# Shaping an antibody against a ferredoxin-type protein

The starting design is an antibody Fv that sits on a 2Fe-2S ferredoxin-type domain-containing protein from Betaproteobacteria, mainly through its VH loops.

Target: MSETAPQPVFRVTLLPGGETFDCAADQPLMLAGLAAGVALPWSCRNGTCRTCISQLLQGRIEHNIPWPGLSAEEKAQGWVLPCVACPRSDVTLQCV

Starting design: VH: EVQLVQSGAEVKKPGESLKISCKGSGYKFTYYPIGWVRQMPGKGLEWMGDINTNRGVATYSEKFKVQVTISADKSISTAYLQWSSLKASDTAMYYCARILRFSAEEVIRVFGYWGQGTLVTVSS VL: DIVMTQTPLSLSVTPGQPASISCRSSQSLDLTDGDSLLHWYLQKPGQSPQLLIYKASNRFSGVPDRFSGSGSGTDFTLKISRVEAEDVGVYYCSQSFRFPPTFGQGTKVEIK

Predicted structure:
Amino acid sequence: MSETAPQPVFRVTLLPGGETFDCAADQPLMLAGLAAGVALPWSCRNGTCRTCISQLLQGRIEHNIPWPGLSAEEKAQGWVLPCVACPRSDVTLQCV
Amino acid sequence: EVQLVQSGAEVKKPGESLKISCKGSGYKFTYYPIGWVRQMPGKGLEWMGDINTNRGVATYSEKFKVQVTISADKSISTAYLQWSSLKASDTAMYYCARILRFSAEEVIRVFGYWGQGTLVTVSS
Amino acid sequence: DIVMTQTPLSLSVTPGQPASISCRSSQSLDLTDGDSLLHWYLQKPGQSPQLLIYKASNRFSGVPDRFSGSGSGTDFTLKISRVEAEDVGVYYCSQSFRFPPTFGQGTKVEIK
């Protein structure tokens, strides 16, 4: 199949402010948030500087690079880098 | 195999401090958050908050965030719930609980493993 | 916060008869992929809560098959096909769809 299937779109909620935006499954969370006009404190774009580190309070994600700057323990407990993290379900994030 | 063992019952007076513990065994402590659940006498269950045991970062229910401190010491696989100044209204059973893990990079708060509970009685 | 409402709040059952507990949420608990983030716990007298059912219909390890869960959206049901004396206690539903997690007020199940 040479055609790309439509990507699922998920709802992202940011706490504590309660802002929401949509994010496609192949789209990094940060990029979708910026495109939706949500003010985000993040400036890192490549997943190596950890300035975008956030807490996944609920949901599923996948980082789109093989070596995100997170330990196995951090990934297991829901630390994510939204600049390189794509959603796999509806998610709730808390910016730290 | 997974066990959460809590510290024993406490009888305290209003104004006193208290720190109760929850020791995890049978699993890698730093891979799973530990949550705290309150049950007031004759009442239901209330989620108080949980702690990210690898970074020591607590997340609180709005109701409890100024009333208690949640912490952990990963070197001894132990989570803590503490009050700086107890009130009579803090009399309750307190449970610690650990989530199930369904897949990497997924957070779903389903508590499959519970401590035995710590009864805290605060009376003059 | 998502409000979880259980009915009935109390239930007396003759041993061997079925029992059914309803849980309703103030908003849908369904993920886009179809999973429902609704869970059931039992607290037996004098004991800690124990997980029975997760994601609406999955029995946790060691839970007898007389317990079953069903439902989606905002309406969920826990069924006990034949109540035994050891099933006495308070049953709680819980959601983990939105932070913070919340519990229903509980359903006390007693034997007649």
């Amino acid at each position: 199949m040479s055609e790309t299937a439509p990507q699922p779109v998920f709802r992202v909620t940011l706490l504590p402010g309660g802002e929401t935006f949509d994010c496609a499954a192949d789209q990094p969370l940060m990029l979708a948030g910026l495109a939706a006009g949500v003010a985000l404190p993040w400036s890192c774009r490549n997943g190596t500087c950890r300035t975008c580190i956030s807490q996944l309070l609920q949901g599923r994600i996948e980082h789109n690079i093989p070596w995100p700057g997170l330990s196995a323990e951090e990934k297991a407990q829901g630390w994510v880098l939204p600049c390189v993290a794509c959603p796999r379900s509806d998610v709730t994030l808390q910016c730290v | 195999e997974v066990q959460l063992v809590q510290s024993g019952a406490e009888v305290k007076k209003p104004g006193e401090s208290l720190k109760i513990s929850c020791k995890g065994s049978g699993y890698k402590f730093t891979y799973y958050p530990i949550g705290w659940v309150r049950q007031m006498p004759g009442k239901g269950l209330e989620w108080m908050g949980d702690i990210n045991t690898n970074r020591g970062v607590a997340t609180y229910s709005e109701k409890f965030k100024v009333q208690v401190t949640i912490s952990a010491d990963k070197s001894i696989s132990t989570a803590y719930l503490q009050w700086s100044s107890l009130k009579a209204s803090d009399t309750a059973m307190y449970y610690c609980a650990r989530i199930l893990r369904f897949s990497a990079e997924e957070v779903i708060r389903v508590f499959g493993y519970w401590g035995q509970g710590t009864l805290v009685t605060v009376s003059s | 916060d998502i409000v979880m409402t259980q009915t009935p709040l109390s239930l007396s059952v003759t041993p061997g008869q079925p029992a059914s507990i309803s849980c309703r949420s103030s908003q849908s608990l369904d993920l886009t992929d179809g999973d429902s983030l609704l869970h059931w716990y039992l607290q037996k007298p004098g004991q800690s809560p124990q997980l029975l059912i997760y994601k609406a219909s999955n029995r946790f390890s060691g839970v007898p098959d007389r317990f079953s869960g069903s439902g989606s959206g905002t309406d969920f049901t826990l069924k006990i096909s034949r109540v035994e004396a050891e099933d006495v206690g308070v049953y709680y539903c819980s959601q983990s769809f939105r932070f913070p997690p919340t519990f229903g007020q509980g359903t006390k199940v007693e034997i007649k």

All structures and outcomes here are computed predictions, not laboratory measurements. Numbering is sequential along each chain; binder residues carry VH or VL, and the rest are the target's.

CDR-H1 and CDR-H2 meet helix residues E73, E74 and Q77 and neighbouring W79. CDR-H3 follows L56 through I61, making backbone hydrogen bonds, while VL reaches F10, L15, L57 and R60. Each mutant is built from and compared with the template, the best design so far.

## VH T53L/T59Y/E105L/E106W

Problem: What happens when polar CDR-H2 and CDR-H3 residues become more hydrophobic?

Solution: Predicted binding is sharply reduced, and no reliable pose emerges. The original side chains hydrogen-bond to Q77, Q55 and H63 and form a salt bridge with R60, so replacing them together probably sacrifices too much.

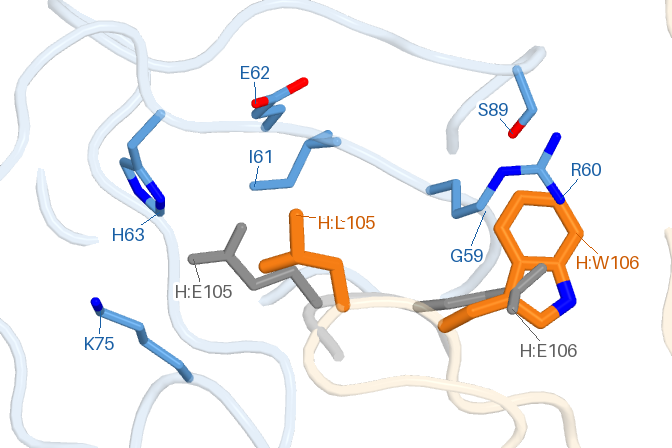
VH E105L/E106W overlaid on the template pose near R60 and H63, with old side chains gray, new ones orange and target residues blue. In every panel, a dashed line is a polar contact in that particular model; a bond that most other predictions lack is treated as absent in the text.

## VH R55T and VL T32F

Problem: How do a shorter CDR-H2 residue and a CDR-L1 aromatic fare?

Solution: Predicted binding is essentially unchanged, though the pose shifts. VH residue 55 trades W79 and its E74 salt bridge for Q55, while VL residue 32 moves from F10 to P8. New contacts may offset the losses; the template stays.

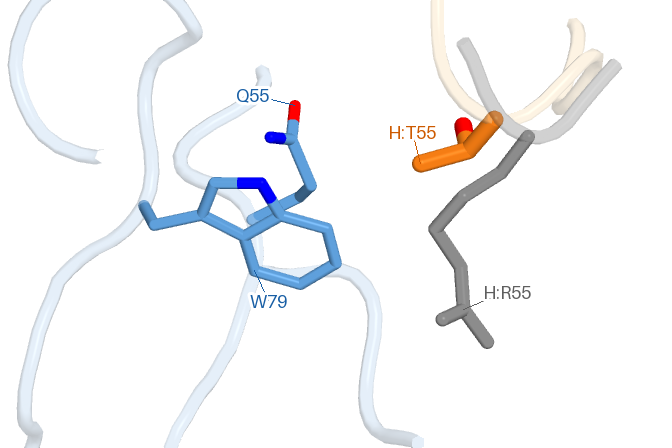
VH R55T near Q55 and W79, with the old binder overlaid on the new pose.

## VH R55Y/G56L

Problem: Does CDR-H2 suit an adjacent tyrosine and leucine?

Solution: This mutant underperforms in silico and cannot be placed reliably. The arginine that pairs with E74 is gone. VH G56 has no stable contact, but glycine may permit a loop shape that leucine resists.

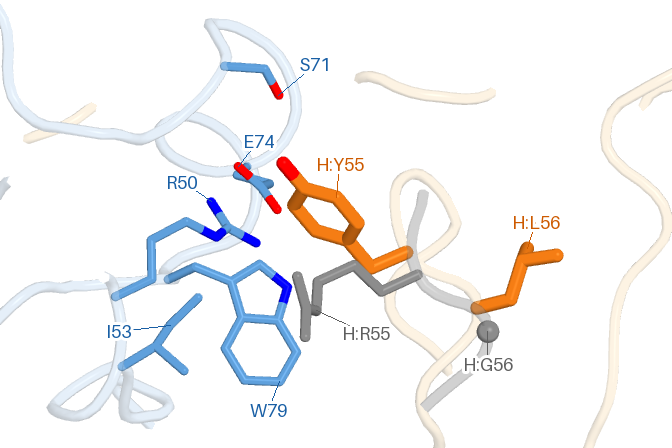
VH R55Y/G56L on the template pose, near E74 and W79.

## VH F29N/N52Q/T53L/E105D

Problem: What follows from substitutions in all three VH loops?

Solution: The modelled interface deteriorates badly, leaving the pose uncertain. In the template, VH F29 only grazes Q77, but VH N52, VH T53 and VH E105 supply hydrogen bonds to Q77, W79 and H63. Such bonds plausibly depend on side-chain length as well as polarity.

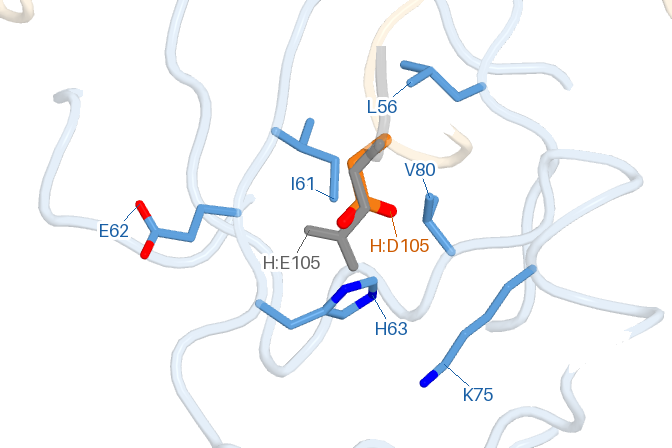
VH E105D near I61 and H63.

## VH V107D and VL F99R

Problem: Can charges replace hydrophobic residues in CDR-H3 and CDR-L3?

Solution: The mutant is predicted to bind far more weakly, with no dependable pose. Both original residues rest against L57, with VH V107 also covering L56 and VL F99 covering L15. Burying charges among these leucines is probably costly.

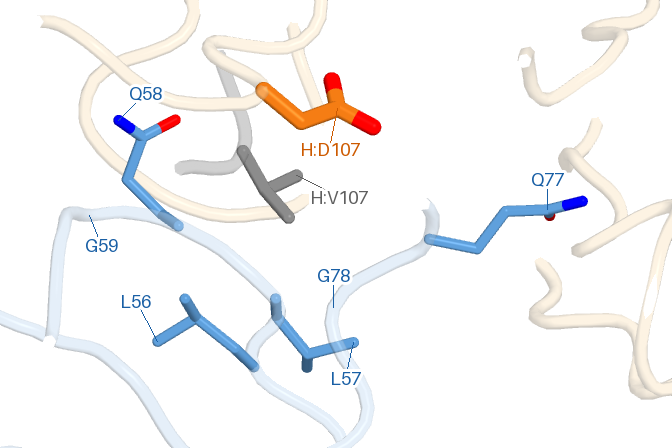
VH V107D on the template pose, near L56 and L57.

## VH N54H and VL D33S

Problem: What do histidine in CDR-H2 and serine in CDR-L1 change?

Solution: Predicted binding stays about level, so the template stands. Histidine keeps the E73 contact, while serine gives up a salt bridge with R60, suggesting that this particular bridge is dispensable.

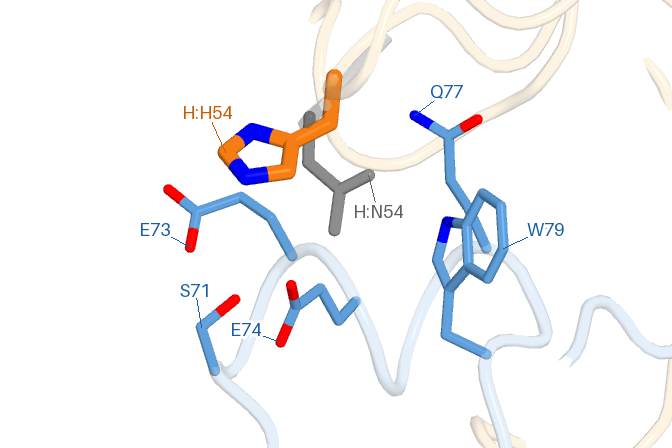
VH N54H beside E73.

## VH Y31I and VL D33Y

Problem: What if CDR-H1 gives up a tyrosine and CDR-L1 acquires one?

Solution: The pair is expected to hurt. It replaces the ring lying against E73 and A76 and an acid paired with R60. Without a trustworthy pose, the cause remains unclear.

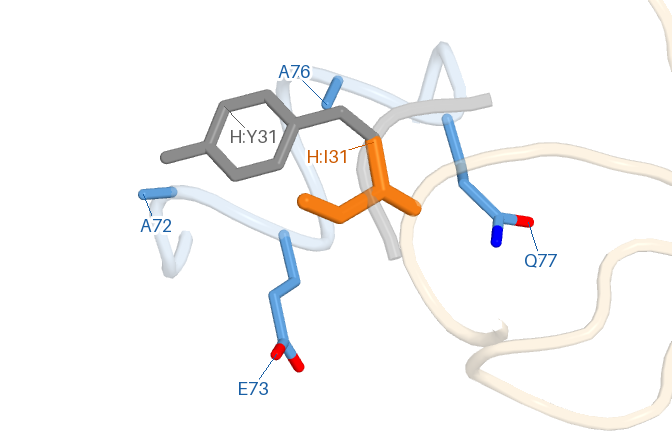
VH Y31I near E73 and A76.

## VH Y31E/N54L/R55Y/A58P

Problem: How does a remodelled CDR-H2 fare alongside a CDR-H1 glutamate?

Solution: The modelled interface improves, and this mutant becomes the template. VH L54 extends beyond E73 to E74 and Q77. VH Y55 stays against W79 and hydrogen-bonds to E74, replacing the salt bridge while removing a positive charge near R50. VH E31 retains A76, and VH P58 brushes Q94.

Broader packing and less repulsion may explain the gain, but no substitution is isolated, and the same tyrosine underperforms alongside VH G56L.

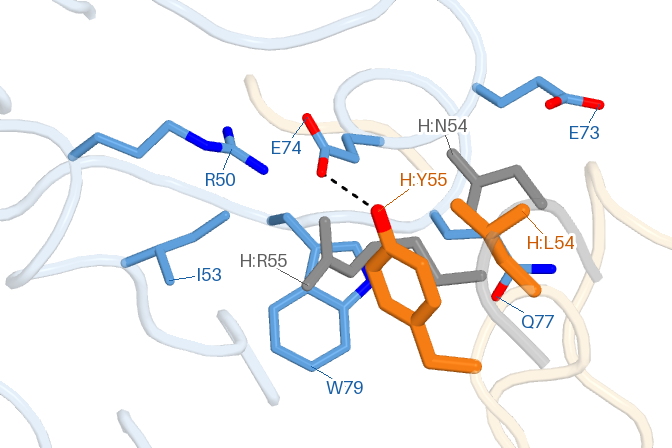
VH N54L/R55Y near R50, E73, E74 and W79.

## VL R98K/F99D

Problem: Does CDR-L3 suit lysine followed by aspartate?

Solution: Predicted binding is reduced. Lysine loses arginine's salt bridge with D90, and aspartate only skims L15 where phenylalanine covers L15, L57 and T92. A small acid seems poorly matched to this largely nonpolar patch.

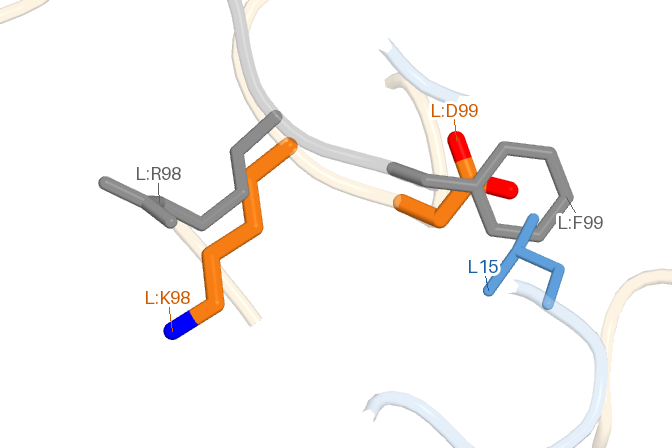
VL R98K/F99D near L15, with the old binder overlaid on the new pose.

## VH R109K and VL T32S

Problem: Do conservative substitutions in CDR-H3 and CDR-L1 matter?

Solution: Predicted binding is practically unchanged, and neither is kept. Lysine still donates a hydrogen bond to the L57 backbone, and serine still meets F10.

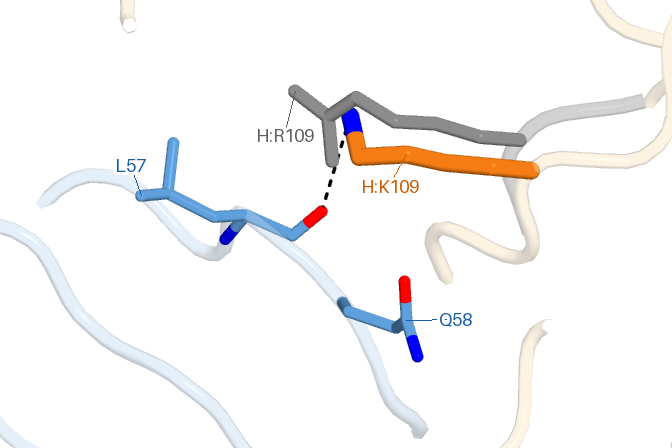
VH R109K beside L57 and Q58.

## VH E105F/I108Y

Problem: What do two aromatic rings do in CDR-H3?

Solution: This mutant is predicted to bind much more tightly and becomes the template. VH F105 keeps the backbone hydrogen bond with I61 and nestles among I61, H63, L70, K75 and V80. VH Y108 lies against G59, whereas isoleucine only grazes Q58 and R60.

Filling a largely hydrophobic pocket, which glutamate suits poorly, is the likeliest explanation, although the substitutions are not tested separately.

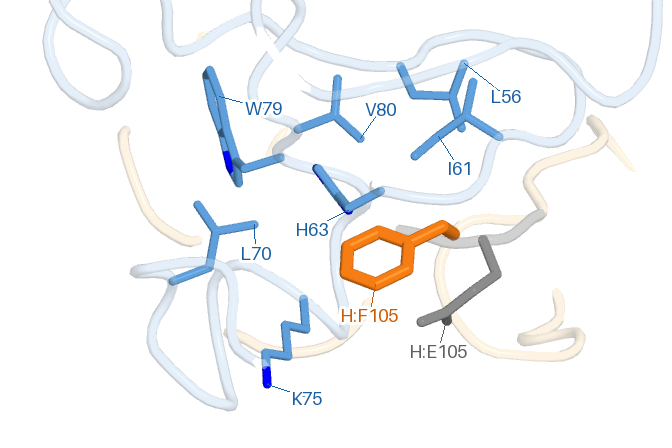
VH E105F among I61, H63, L70, K75 and V80.

## VH F105W/E106W

Problem: How does CDR-H3 respond to consecutive tryptophans?

Solution: The modelled interface deteriorates sharply. VH W105 occupies the pocket but loses L70, and VH W106 touches R60 without the salt bridge. The missing charge pair and altered fit may both contribute.

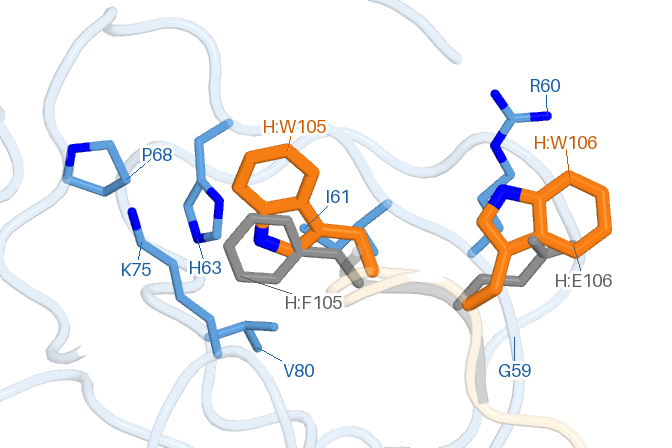
VH F105W/E106W near R60, I61 and H63.

## VH L54M/V57N/T59Y/E106D

Problem: What if three CDR-H2 substitutions accompany a shorter CDR-H3 acid?

Solution: They are expected to hurt greatly, and the pose is unresolved. The replaced CDR-H2 residues contact E73, E74, W79, V96, L57 and Q94, while VH E106 pairs with R60. Aspartate may lack the reach, but blame cannot be apportioned.

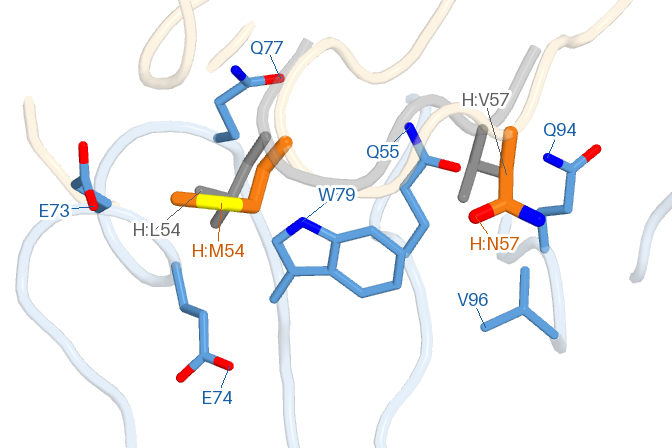
VH L54M/V57N on the template pose, near E74, W79 and V96.

## VH P33Q/T59S and VL D33E/F97H

Problem: What comes of polar substitutions spread over four loops?

Solution: The mutant roughly ties in silico, so the template stays. VH Q33 trades Q77 packing for a hydrogen bond to Q55, and VH S59 keeps L57 but loses Q94. VL E33 preserves the R60 salt bridge, and VL H97 the backbone bond to Q58.

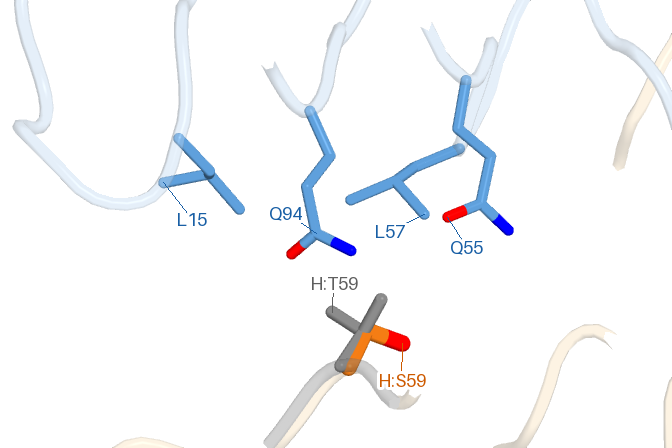
VH T59S near L57 and Q94.

## VH Y55R/V57P and VL S96R/R98L

Problem: What if CDR-H2 takes arginine and proline while CDR-L3 relocates its arginine?

Solution: Predicted binding is greatly reduced. VH R55 regains the E74 salt bridge, but VH P57 loses W79 and VL L98 abandons D90. A new backbone bond from VL R96 to Q58 apparently cannot compensate.

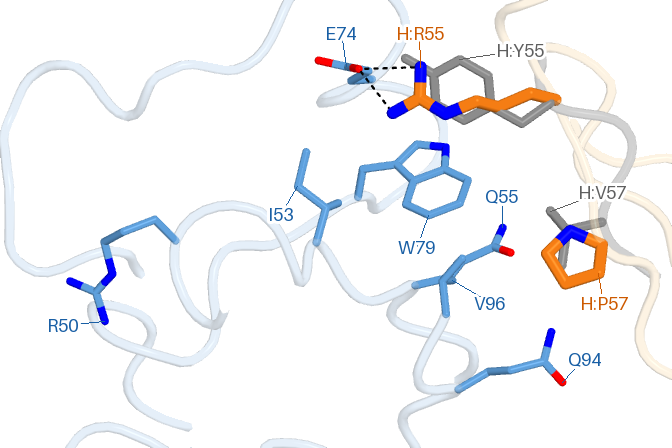
VH Y55R/V57P near E74, W79 and V96.

## VH N52T/F105W

Problem: How does the CDR-H3 tryptophan fare with a CDR-H2 threonine?

Solution: The mutant underperforms in silico. Tryptophan now keeps the pocket contacts and adds P68, but VH T52 meets Q55 instead of hydrogen-bonding to Q77 and W79. Those lost bonds are a plausible cause, though tryptophan may also cost something.

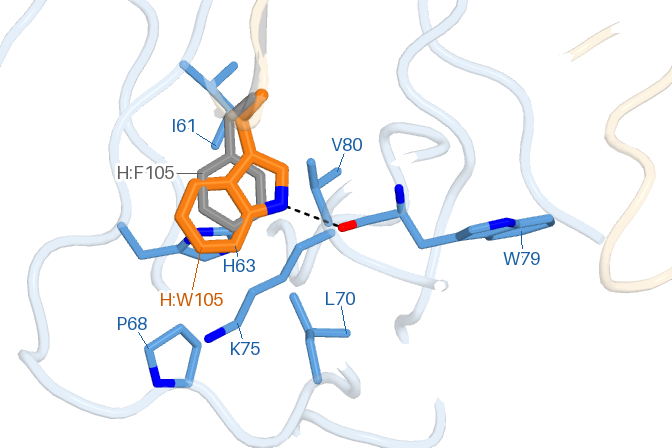
VH F105W among H63, P68, L70 and V80.

## VH N52D/R109S and VL F97K/F99L

Problem: What happens when charges are redistributed and CDR-L3 exchanges both phenylalanines?

Solution: The mutant is predicted to bind much more weakly. VH D52 leaves Q77 and W79 for Q55 and L57, and CDR-H1 loses helix contacts. VH S109 and VL L99 move from L57 to Q58, while VL K97 loses its Q58 bond. The hold on both helix and leucine patch appears to loosen.

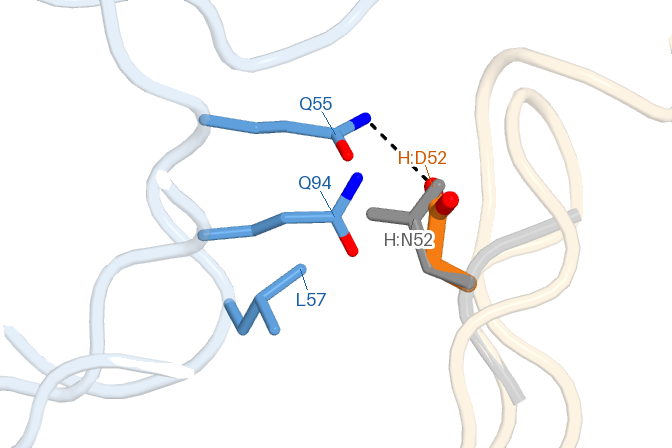
VH N52D near Q55 and L57, with the old binder overlaid on the new pose.

## VH R101P and VL R98Q

Problem: Can neutral residues replace arginines in CDR-H3 and CDR-L3?

Solution: The modelled interface deteriorates. Proline scarcely reaches A76, where arginine rests, and may constrain the loop. Glutamine removes a like charge near R11 but also the D90 salt bridge, possibly an unfavorable trade.

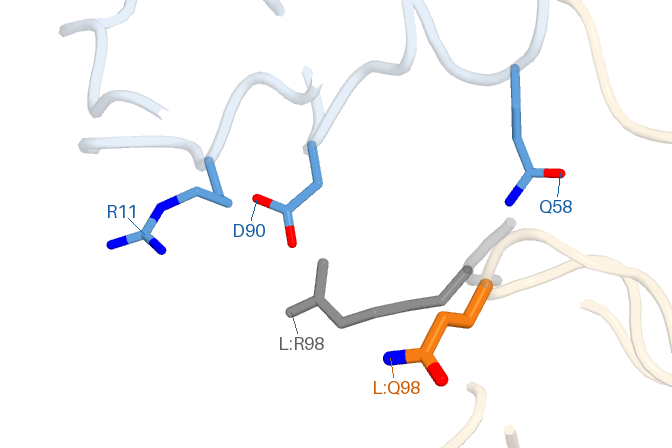
VL R98Q near R11, Q58 and D90.

## What the target wants

The best design carries VH Y31E/N54L/R55Y/A58P/E105F/I108Y with VL unchanged, and far outperforms the start in silico.

Final design: VH: EVQLVQSGAEVKKPGESLKISCKGSGYKFTEYPIGWVRQMPGKGLEWMGDINTLYGVPTYSEKFKVQVTISADKSISTAYLQWSSLKASDTAMYYCARILRFSAFEVYRVFGYWGQGTLVTVSS VL: DIVMTQTPLSLSVTPGQPASISCRSSQSLDLTDGDSLLHWYLQKPGQSPQLLIYKASNRFSGVPDRFSGSGSGTDFTLKISRVEAEDVGVYYCSQSFRFPPTFGQGTKVEIK

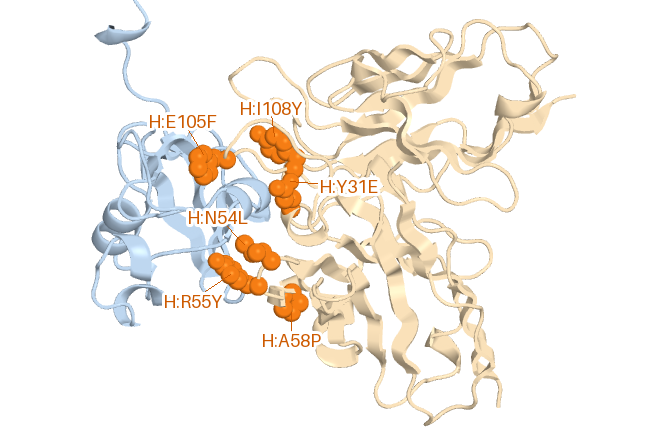
The final complex, with the target pale blue, the binder pale orange and side chains differing from the start as orange spheres.

In CDR-H3, the predictions favor phenylalanine at VH 105 for the pocket around I61 and V80, glutamate at VH 106 for R60, valine at VH 107 for L56 and L57, and tyrosine at VH 108 against G59. At the helix, they favor small hydrogen-bonding residues, VH N52 and VH T53, facing Q77, with VH L54, VH Y55 and VH V57 covering E73, E74 and W79. In CDR-L3, they favor VL R98 opposite D90 and aromatic VL F99 over L15 and L57.

Conservative substitutions at VH 109, VL 32 and VL 33 appear tolerated. Although every lesson comes from combined substitutions, the predictions argue against charges on the leucine patch, tryptophan at VH 105, and replacing VH N52, VH T53, VH E106 or VL R98.